# Nanobody variants against Spirochaetaceae dihydroneopterin aldolase

The target was dihydroneopterin aldolase from Spirochaetaceae.

Target sequence: MRGTTGFRDQEVSCIIGVRPAERQAEQPLVVDLAMEYDFSRAAARDDLADAVDYSAVARLVADHLRESRYGLLEAAAVGVASLITTSYPVVRRVIVELRKPRAMSGSAVSYVRFDTAQE

Starting nanobody, numbered sequentially rather than by an antibody scheme: QVQLQESGGGLVQAGGSLRLSCAASGRISSNYPMGWFRQAPGKEREFVAAISYTEGGAKYVDSVKGRFTISRDNSKNTVYLEMNSLKPEDTAVYYCGAPRKPVFDIGGLENYDYWGQGTQVTVSS

This is the structural model for those sequences.
Amino acid sequence: MRGTTGFRDQEVSCIIGVRPAERQAEQPLVVDLAMEYDFSRAAARDDLADAVDYSAVARLVADHLRESRYGLLEAAAVGVASLITTSYPVVRRVIVELRKPRAMSGSAVSYVRFDTAQE
Amino acid sequence: QVQLQESGGGLVQAGGSLRLSCAASGRISSNYPMGWFRQAPGKEREFVAAISYTEGGAKYVDSVKGRFTISRDNSKNTVYLEMNSLKPEDTAVYYCGAPRKPVFDIGGLENYDYWGQGTQVTVSS
Repeated sequence: MRGTTGFRDQEVSCIIGVRPAERQAEQPLVVDLAMEYDFSRAAARDDLADAVDYSAVARLVADHLRESRYGLLEAAAVGVASLITTSYPVVRRVIVELRKPRAMSGSAVSYVRFDTAQE
Repeated sequence: QVQLQESGGGLVQAGGSLRLSCAASGRISSNYPMGWFRQAPGKEREFVAAISYTEGGAKYVDSVKGRFTISRDNSKNTVYLEMNSLKPEDTAVYYCGAPRKPVFDIGGLENYDYWGQGTQVTVSS
């Protein structure tokens, strides 16, 4: 019984980007995260201990992004996916989308999306 | 540049306990897993235990489950292996390892790039 849980629009203020100004000042980085795992135990027992705690995951992701000070969104997305899959072995697939709303002038938003299904 | 230094090996009687430490120096991130591997004479290096960012991310080879516990202190960049109920079969040189890049299998030997010099563990019968 495979299901998906996660969160959308988590904003993290962190160092991200390769430009000199980006290395000196934090900017918003927006995170969407989806995690696939077998829901059978959680659905049968209705107990948080049998589910992936997406609030705990959100905090772990935010701490990771703040600590890591990534340059490239690609590196950040792969790093987040690695963190989740190794910290939560029950999770079979992670999809990470990272957006930099202030990285480009105008209305464009640069982004990366990484899906571990191809791994 | 990352350097790893193991300590805590020695000679112990079967059923005894040892605690190994691996201190990392240089640029290492709490983001990266760290692992313990071992090599007995005439054998290939094999996975023992590894730990990701949290204790929930620990992985063990089946033969040590319930006897060995891996933990880490990120403030000291140090990983510990508490080894209890030791058996003569646990006799080996124990190596601490760390990868250079994100990994998806913390137990895969091929994912580890930095290695310590090793510490000898000898379990007498």

All structures and binding outcomes described here were computed, not measured.

## Trial 1: Ser30His and Phe104Leu

Together, these swaps were predicted to destabilize the complex. In the starting nanobody, Ser30 in CDR1 hydrogen-bonded to target Glu67, while Phe104 in CDR3 lay against target Val78, Ala81, Ser82, Thr85 and Phe114. The variant could not be placed reliably, so its contacts were unknown, and this trial alone could not apportion the loss.

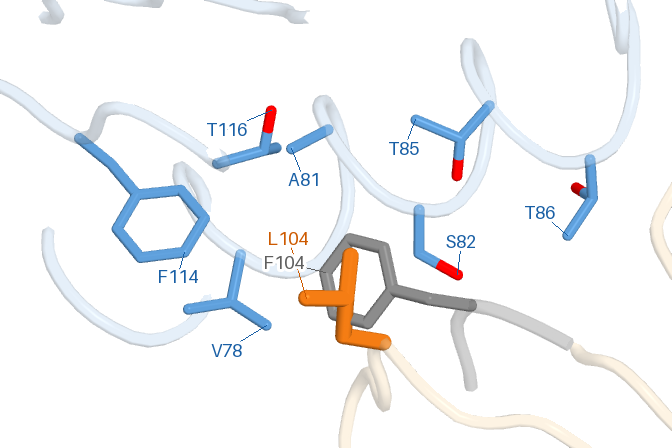
Phe104Leu near target Val78, Ala81, Ser82 and Phe114, with the old side chain in gray, the new one in orange and target residues in blue. Only one of the repeated predictions is pictured each time, with dashes for its possible hydrogen bonds; the text follows the consensus of the predictions, so the two can differ.

## Trial 2: Val103Pro

Proline at this CDR3 position was predicted to destabilize the complex relative to the start. The backbone of Val103 had hydrogen-bonded to target Ser82. Proline lacks an amide hydrogen and restricts backbone geometry, either of which might have disrupted that bond, but no dependable binding pose emerged to confirm it.

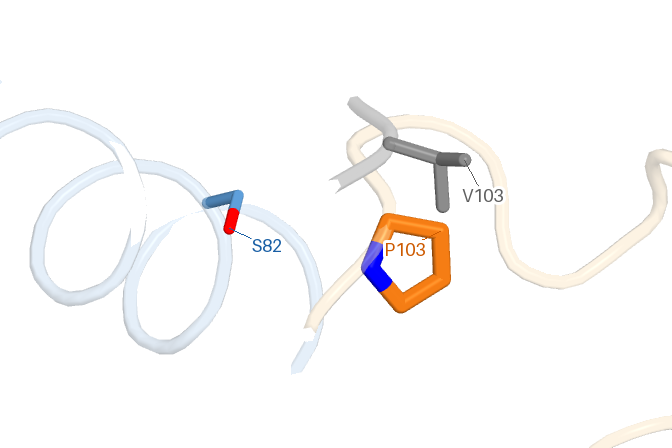
Val103Pro beside target Ser82.

## Trial 3: Phe104Leu

On its own, Phe104Leu was predicted to destabilize the complex, showing that it needed no help from Ser30His to do harm. The variant's placement was uncertain. Leucine is hydrophobic but shorter than phenylalanine and branched, so it may have fitted poorly across the patch between target Val78 and Phe114.

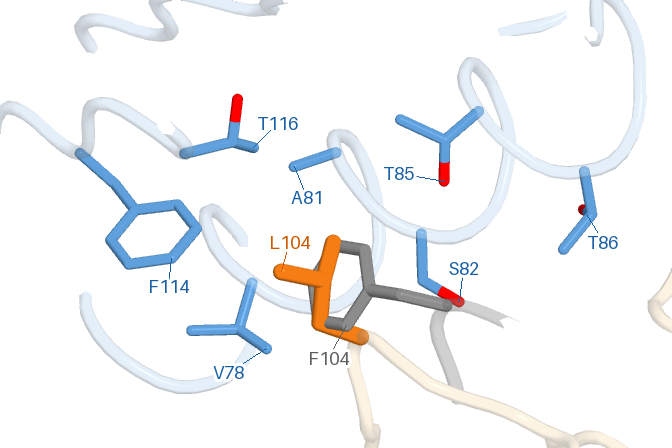
Phe104Leu among target Val78, Ala81, Ser82, Thr85 and Phe114.

## Trial 4: Ser52Ile

The prediction for this CDR2 swap was a less stable complex. Ser52 had rested against target Thr86 and hydrogen-bonded to it. Isoleucine removes the hydroxyl and adds branched bulk, a plausible mismatch for a close polar contact, although the modelled arrangement was too uncertain to show this.

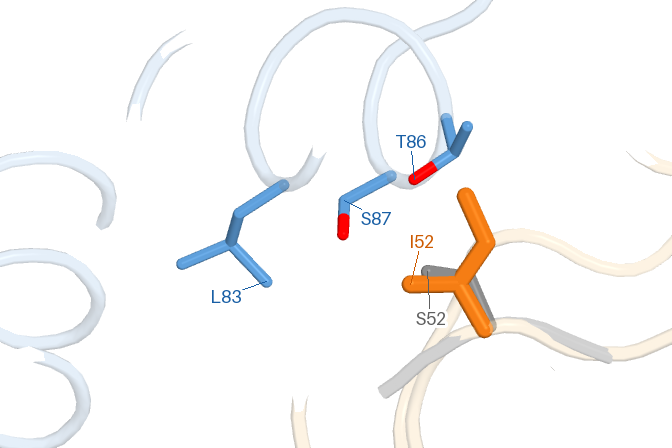
Ser52Ile laid onto the earlier design's pose, near target Leu83, Thr86 and Ser87.

## Trial 5: Ser52Thr and Gly57Asp

This pair of CDR2 swaps was predicted to destabilize the complex. Nanobody Ser52 had bonded to target Thr86, and Gly57 had only grazed target Thr86 and Ser87. Both replacements added bulk, and aspartate also brought a negative charge. With no trustworthy pose and both changes made together, the cause remained open.

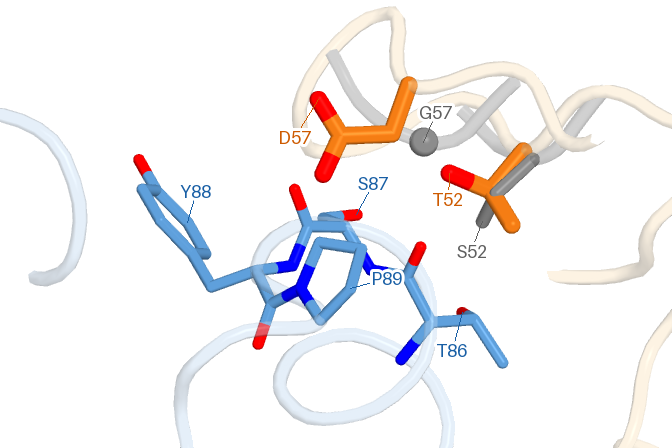
Ser52Thr and Gly57Asp laid onto the earlier design's pose, beside target Thr86, Ser87, Tyr88 and Pro89.

## Trial 6: Tyr53Leu

Replacing Tyr53 in CDR2 with leucine was predicted to destabilize the complex, leaving the start as the running best. The tyrosine had leaned on target Leu60 and Leu83. Leucine's contacts could not be established, but hydrophobicity alone seemed insufficient, perhaps because the ring's reach or flat face mattered.

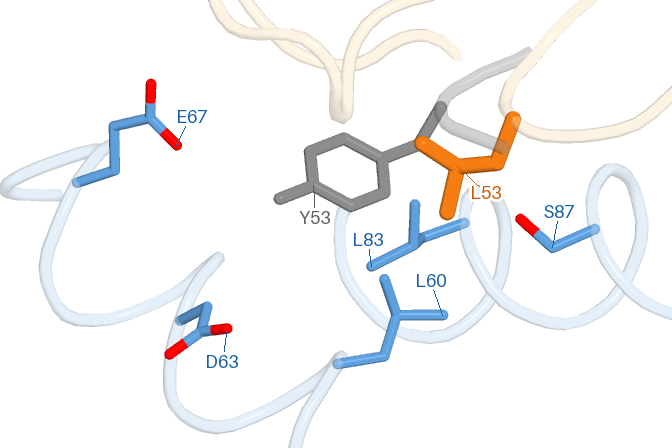
Tyr53Leu with target Leu60, Asp63, Glu67, Leu83 and Ser87.

## Trial 7: Asn31Thr and Lys101Arg

These swaps were predicted to stabilize the complex, and both were carried forward as the running best. In CDR1, Asn31 had contacted target His64 and hydrogen-bonded to it and to target Ser68. Thr31 kept a bond to His64 and nestled against target Leu60, His64 and Leu83, its methyl group plausibly suiting the leucines. In CDR3, Lys101 had lacked a consistent partner, whereas Arg101 lay against target Tyr70, as arginine's flat end often does with aromatic rings.

Elsewhere, nanobody Ser29 replaced Ser30 in bonding to target Glu67, and nanobody Tyr32 met target His64. Nanobody Val103 lost its backbone bond to target Ser82, and Phe104 lost contact with target Thr85. Neither swap was tested alone, so the credit belonged to the pair.

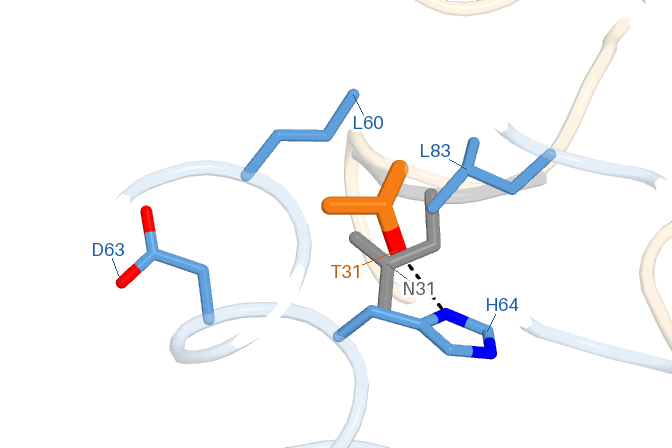
Asn31Thr near target Leu60, Asp63, His64 and Leu83, with the old binder laid onto the new pose.

## Trial 8: Tyr32Trp

A larger ring at this CDR1 position was predicted to destabilize the complex. Tyr32 had sat against target His64 and hydrogen-bonded to target Ser68, while tryptophan kept only the His64 contact. Nanobody Ser30 and Val103 regained their bonds to the target, but other contacts disappeared, including the backbone bond from nanobody Tyr53 to target Ser87. The extra bulk may have shifted how the loops sat.

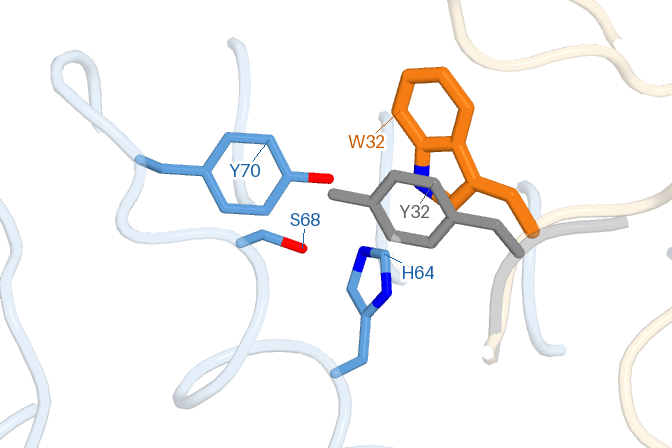
Tyr32Trp beside target His64, Ser68 and Tyr70.

## Trial 9: Tyr32Asn

Asparagine at the same position was predicted to stabilize the complex greatly, and it joined the running best. Asn32 itself only brushed target His64, and the new bonds formed elsewhere. Nanobody Ser30 engaged target Glu67 through both backbone and side chain, and nanobody Arg101 bonded to the backbone of target Ser68. Packing was lost between nanobody Thr31 and target Leu83, and between nanobody Phe104 and target Val78. Taken with the tryptophan result, this suggested that a smaller residue let its neighbours settle more favorably.

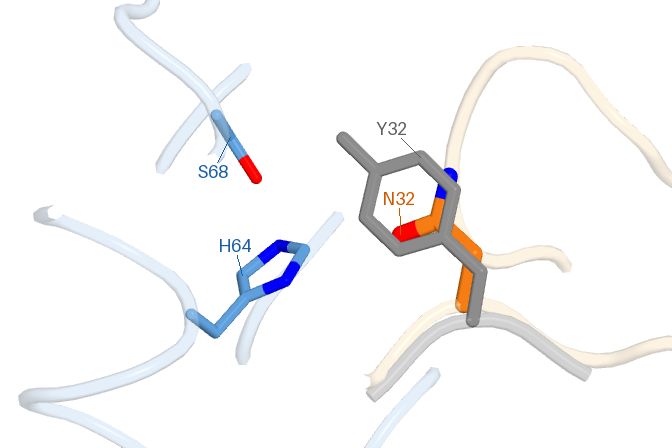
Tyr32Asn beside target His64 and Ser68.

## Trial 10: Thr54Pro

This CDR2 swap was predicted to destabilize the complex and was not kept. Thr54 had hydrogen-bonded to the backbone of target Ser87. Proline made no lasting contact, and nanobody Ser52 also lost its packing against Ser87. The missing hydroxyl, a distorted loop or both could have been responsible.

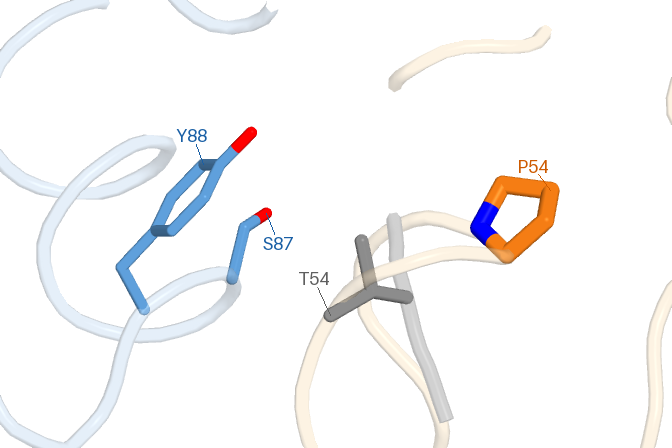
Thr54Pro near target Ser87 and Tyr88.

## Trial 11: Val103Pro

In this background, Val103Pro was predicted to stabilize the complex, and the variant became the running best. Valine and proline alike made only glancing contact with target Ser82 and Thr86. Farther away, nanobody Thr31 gained contact with target Asp63, and nanobody Thr54 with target Tyr88.

The same swap had been unfavorable in trial 2, when Val103 still made a backbone bond to the target. With that bond already gone, proline may have stiffened CDR3 at little cost, though the local contacts did not explain the gain.

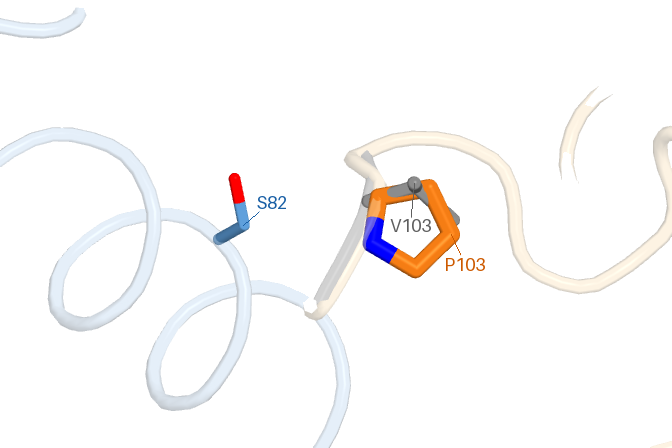
Val103Pro next to target Ser82.

## Trial 12: Phe104Met

Predicted stability was essentially unchanged by methionine, and Phe104 stayed. In the running best, the ring contacted target Val78, Ala81, Ser82, Phe114 and Thr116. Methionine retained Ser82, Phe114 and Thr116, while nanobody Pro102 lost its backbone bond to Ser82. A long, flexible chain may have adapted better than branched leucine, although the two were tried in different backgrounds.

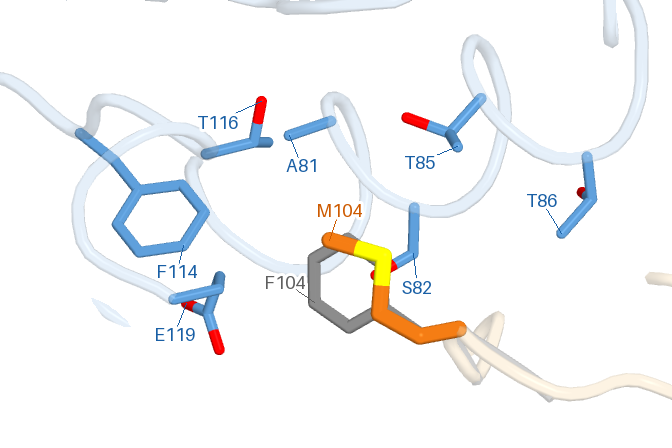
Phe104Met among target Ala81, Ser82, Phe114 and Thr116.

## Trial 13: Ser29His and Gly56Leu

Combining these CDR1 and CDR2 swaps was predicted to destabilize the complex, so neither was kept. Ser29 had hydrogen-bonded to target Glu67, whereas histidine rested against that residue and bonded to its backbone. Position 56 stayed at the fringe of target Ser87 and Pro89. Nanobody Thr31 gained bonds to Glu67, and nanobody Arg27 no longer sat near the like charge of target Arg69. These seemingly helpful changes left the outcome unexplained.

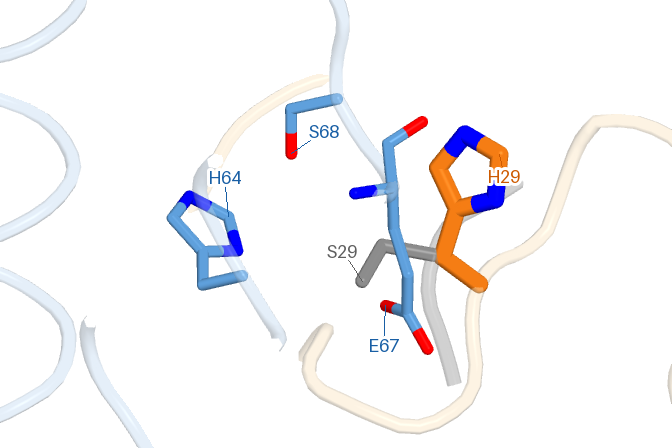
Ser29His near target His64, Glu67 and Ser68.

## Trial 14: Gly57Arg

A large destabilization of the complex was predicted for this CDR2 swap. Glycine had only skimmed the target, while arginine lay along target Ser87, Tyr88 and Pro89 and bonded to the Ser87 backbone. However, nanobody Ser52 lost its hydrogen bonds to target Thr86 and Ser87, along with its packing against Thr86. Arginine appeared to displace interactions worth more than those it added.

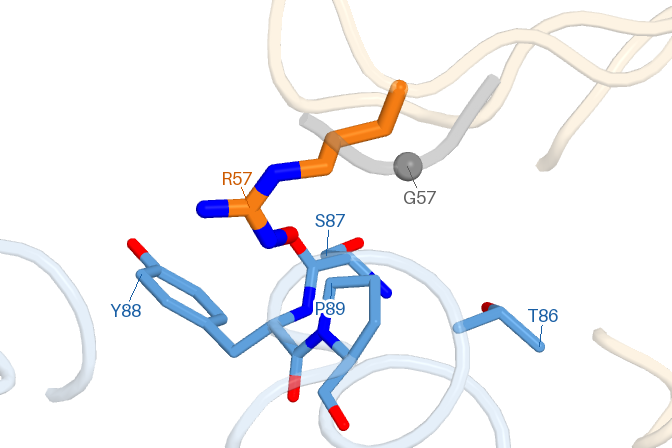
Gly57Arg with target Thr86, Ser87, Tyr88 and Pro89.

## Trial 15: Thr31Leu

Leucine at this CDR1 position was predicted to destabilize the complex severely. Like threonine, it contacted target Leu60, Asp63 and His64, but it could not supply the hydrogen bond to His64. Nanobody Thr54 also lost contact with target Tyr88. Since both asparagine and threonine had bonded to His64, the site seemed to favor a compact polar residue.

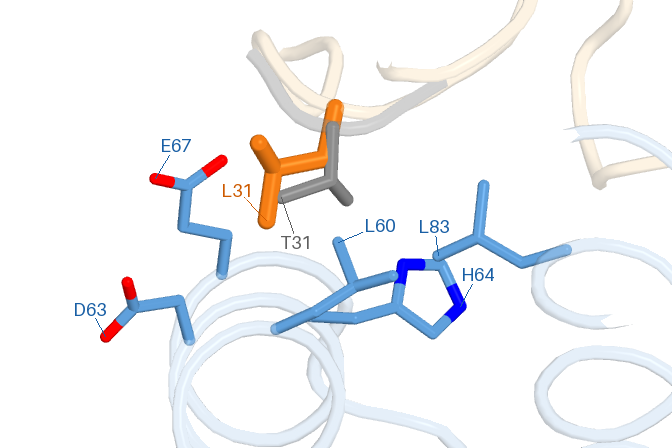
Thr31Leu among target Leu60, Asp63, His64, Glu67 and Leu83.

## Trial 16: Ser52Thr

Tested alone, Ser52Thr was predicted to destabilize the complex, and the running best stood. Threonine stayed against target Thr86 and Ser87 but made neither of serine's hydrogen bonds to them. Nanobody Tyr53 also lost its backbone bond to Ser87. The added methyl probably forced the hydroxyl out of position, consistent with the poor showing of isoleucine, which branches at the same carbon.

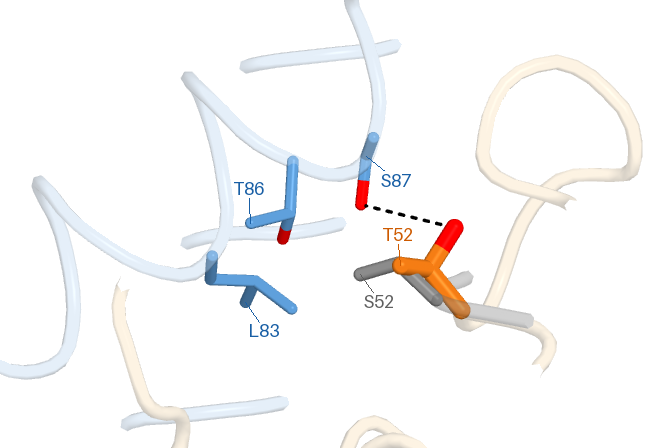
Ser52Thr beside target Leu83, Thr86 and Ser87.

## The design with Asn31Thr, Tyr32Asn, Lys101Arg and Val103Pro

The best design overall came from trial 11. It was predicted to form a far more stable complex than the start, and its interface was modelled with confidence.

Final sequence: QVQLQESGGGLVQAGGSLRLSCAASGRISSTNPMGWFRQAPGKEREFVAAISYTEGGAKYVDSVKGRFTISRDNSKNTVYLEMNSLKPEDTAVYYCGAPRRPPFDIGGLENYDYWGQGTQVTVSS

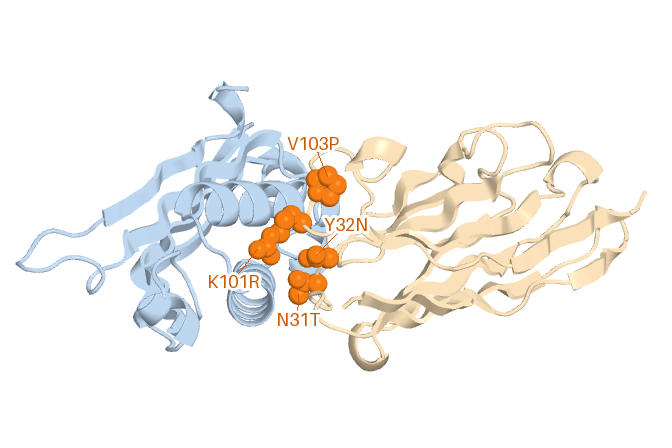
The whole final complex, with the target in pale blue, the binder in pale orange and side chains that differ from the start as orange spheres.

## What this target wants from a binder

On this mostly helical site, the predictions favored compact polar residues in CDR1. Nanobody Ser29 and Ser30 bonded to target Glu67, and Thr31 combined a bond to target His64 with contact against target Leu60 and Asp63. Leucine was a poor substitute at 31, and asparagine did much better than the aromatic residues at 32.

In CDR2, they favored an unbranched hydroxyl side chain at 52 for target Thr86 and Ser87, tyrosine at 53 against target Leu60, and threonine at 54 for the Ser87 backbone. Glycine remained the safest choice at 57. Branching at 52, proline at 54 and arginine at 57 were the changes to avoid.

In CDR3, the favored arrangement placed Arg101 against target Tyr70, Pro102 against target His64, Gly79 and Leu83, and Ile106 against target Thr86. Position 104 suited a large hydrophobic residue reaching target Phe114, with methionine tolerated and leucine disfavored where tried. Proline at 103 helped only in a background that already lacked that position's backbone bond.

Across the interface, added bulk was predicted to cost stability when it displaced hydrogen bonds to target His64, Thr86 or Ser87, even if it made new contacts.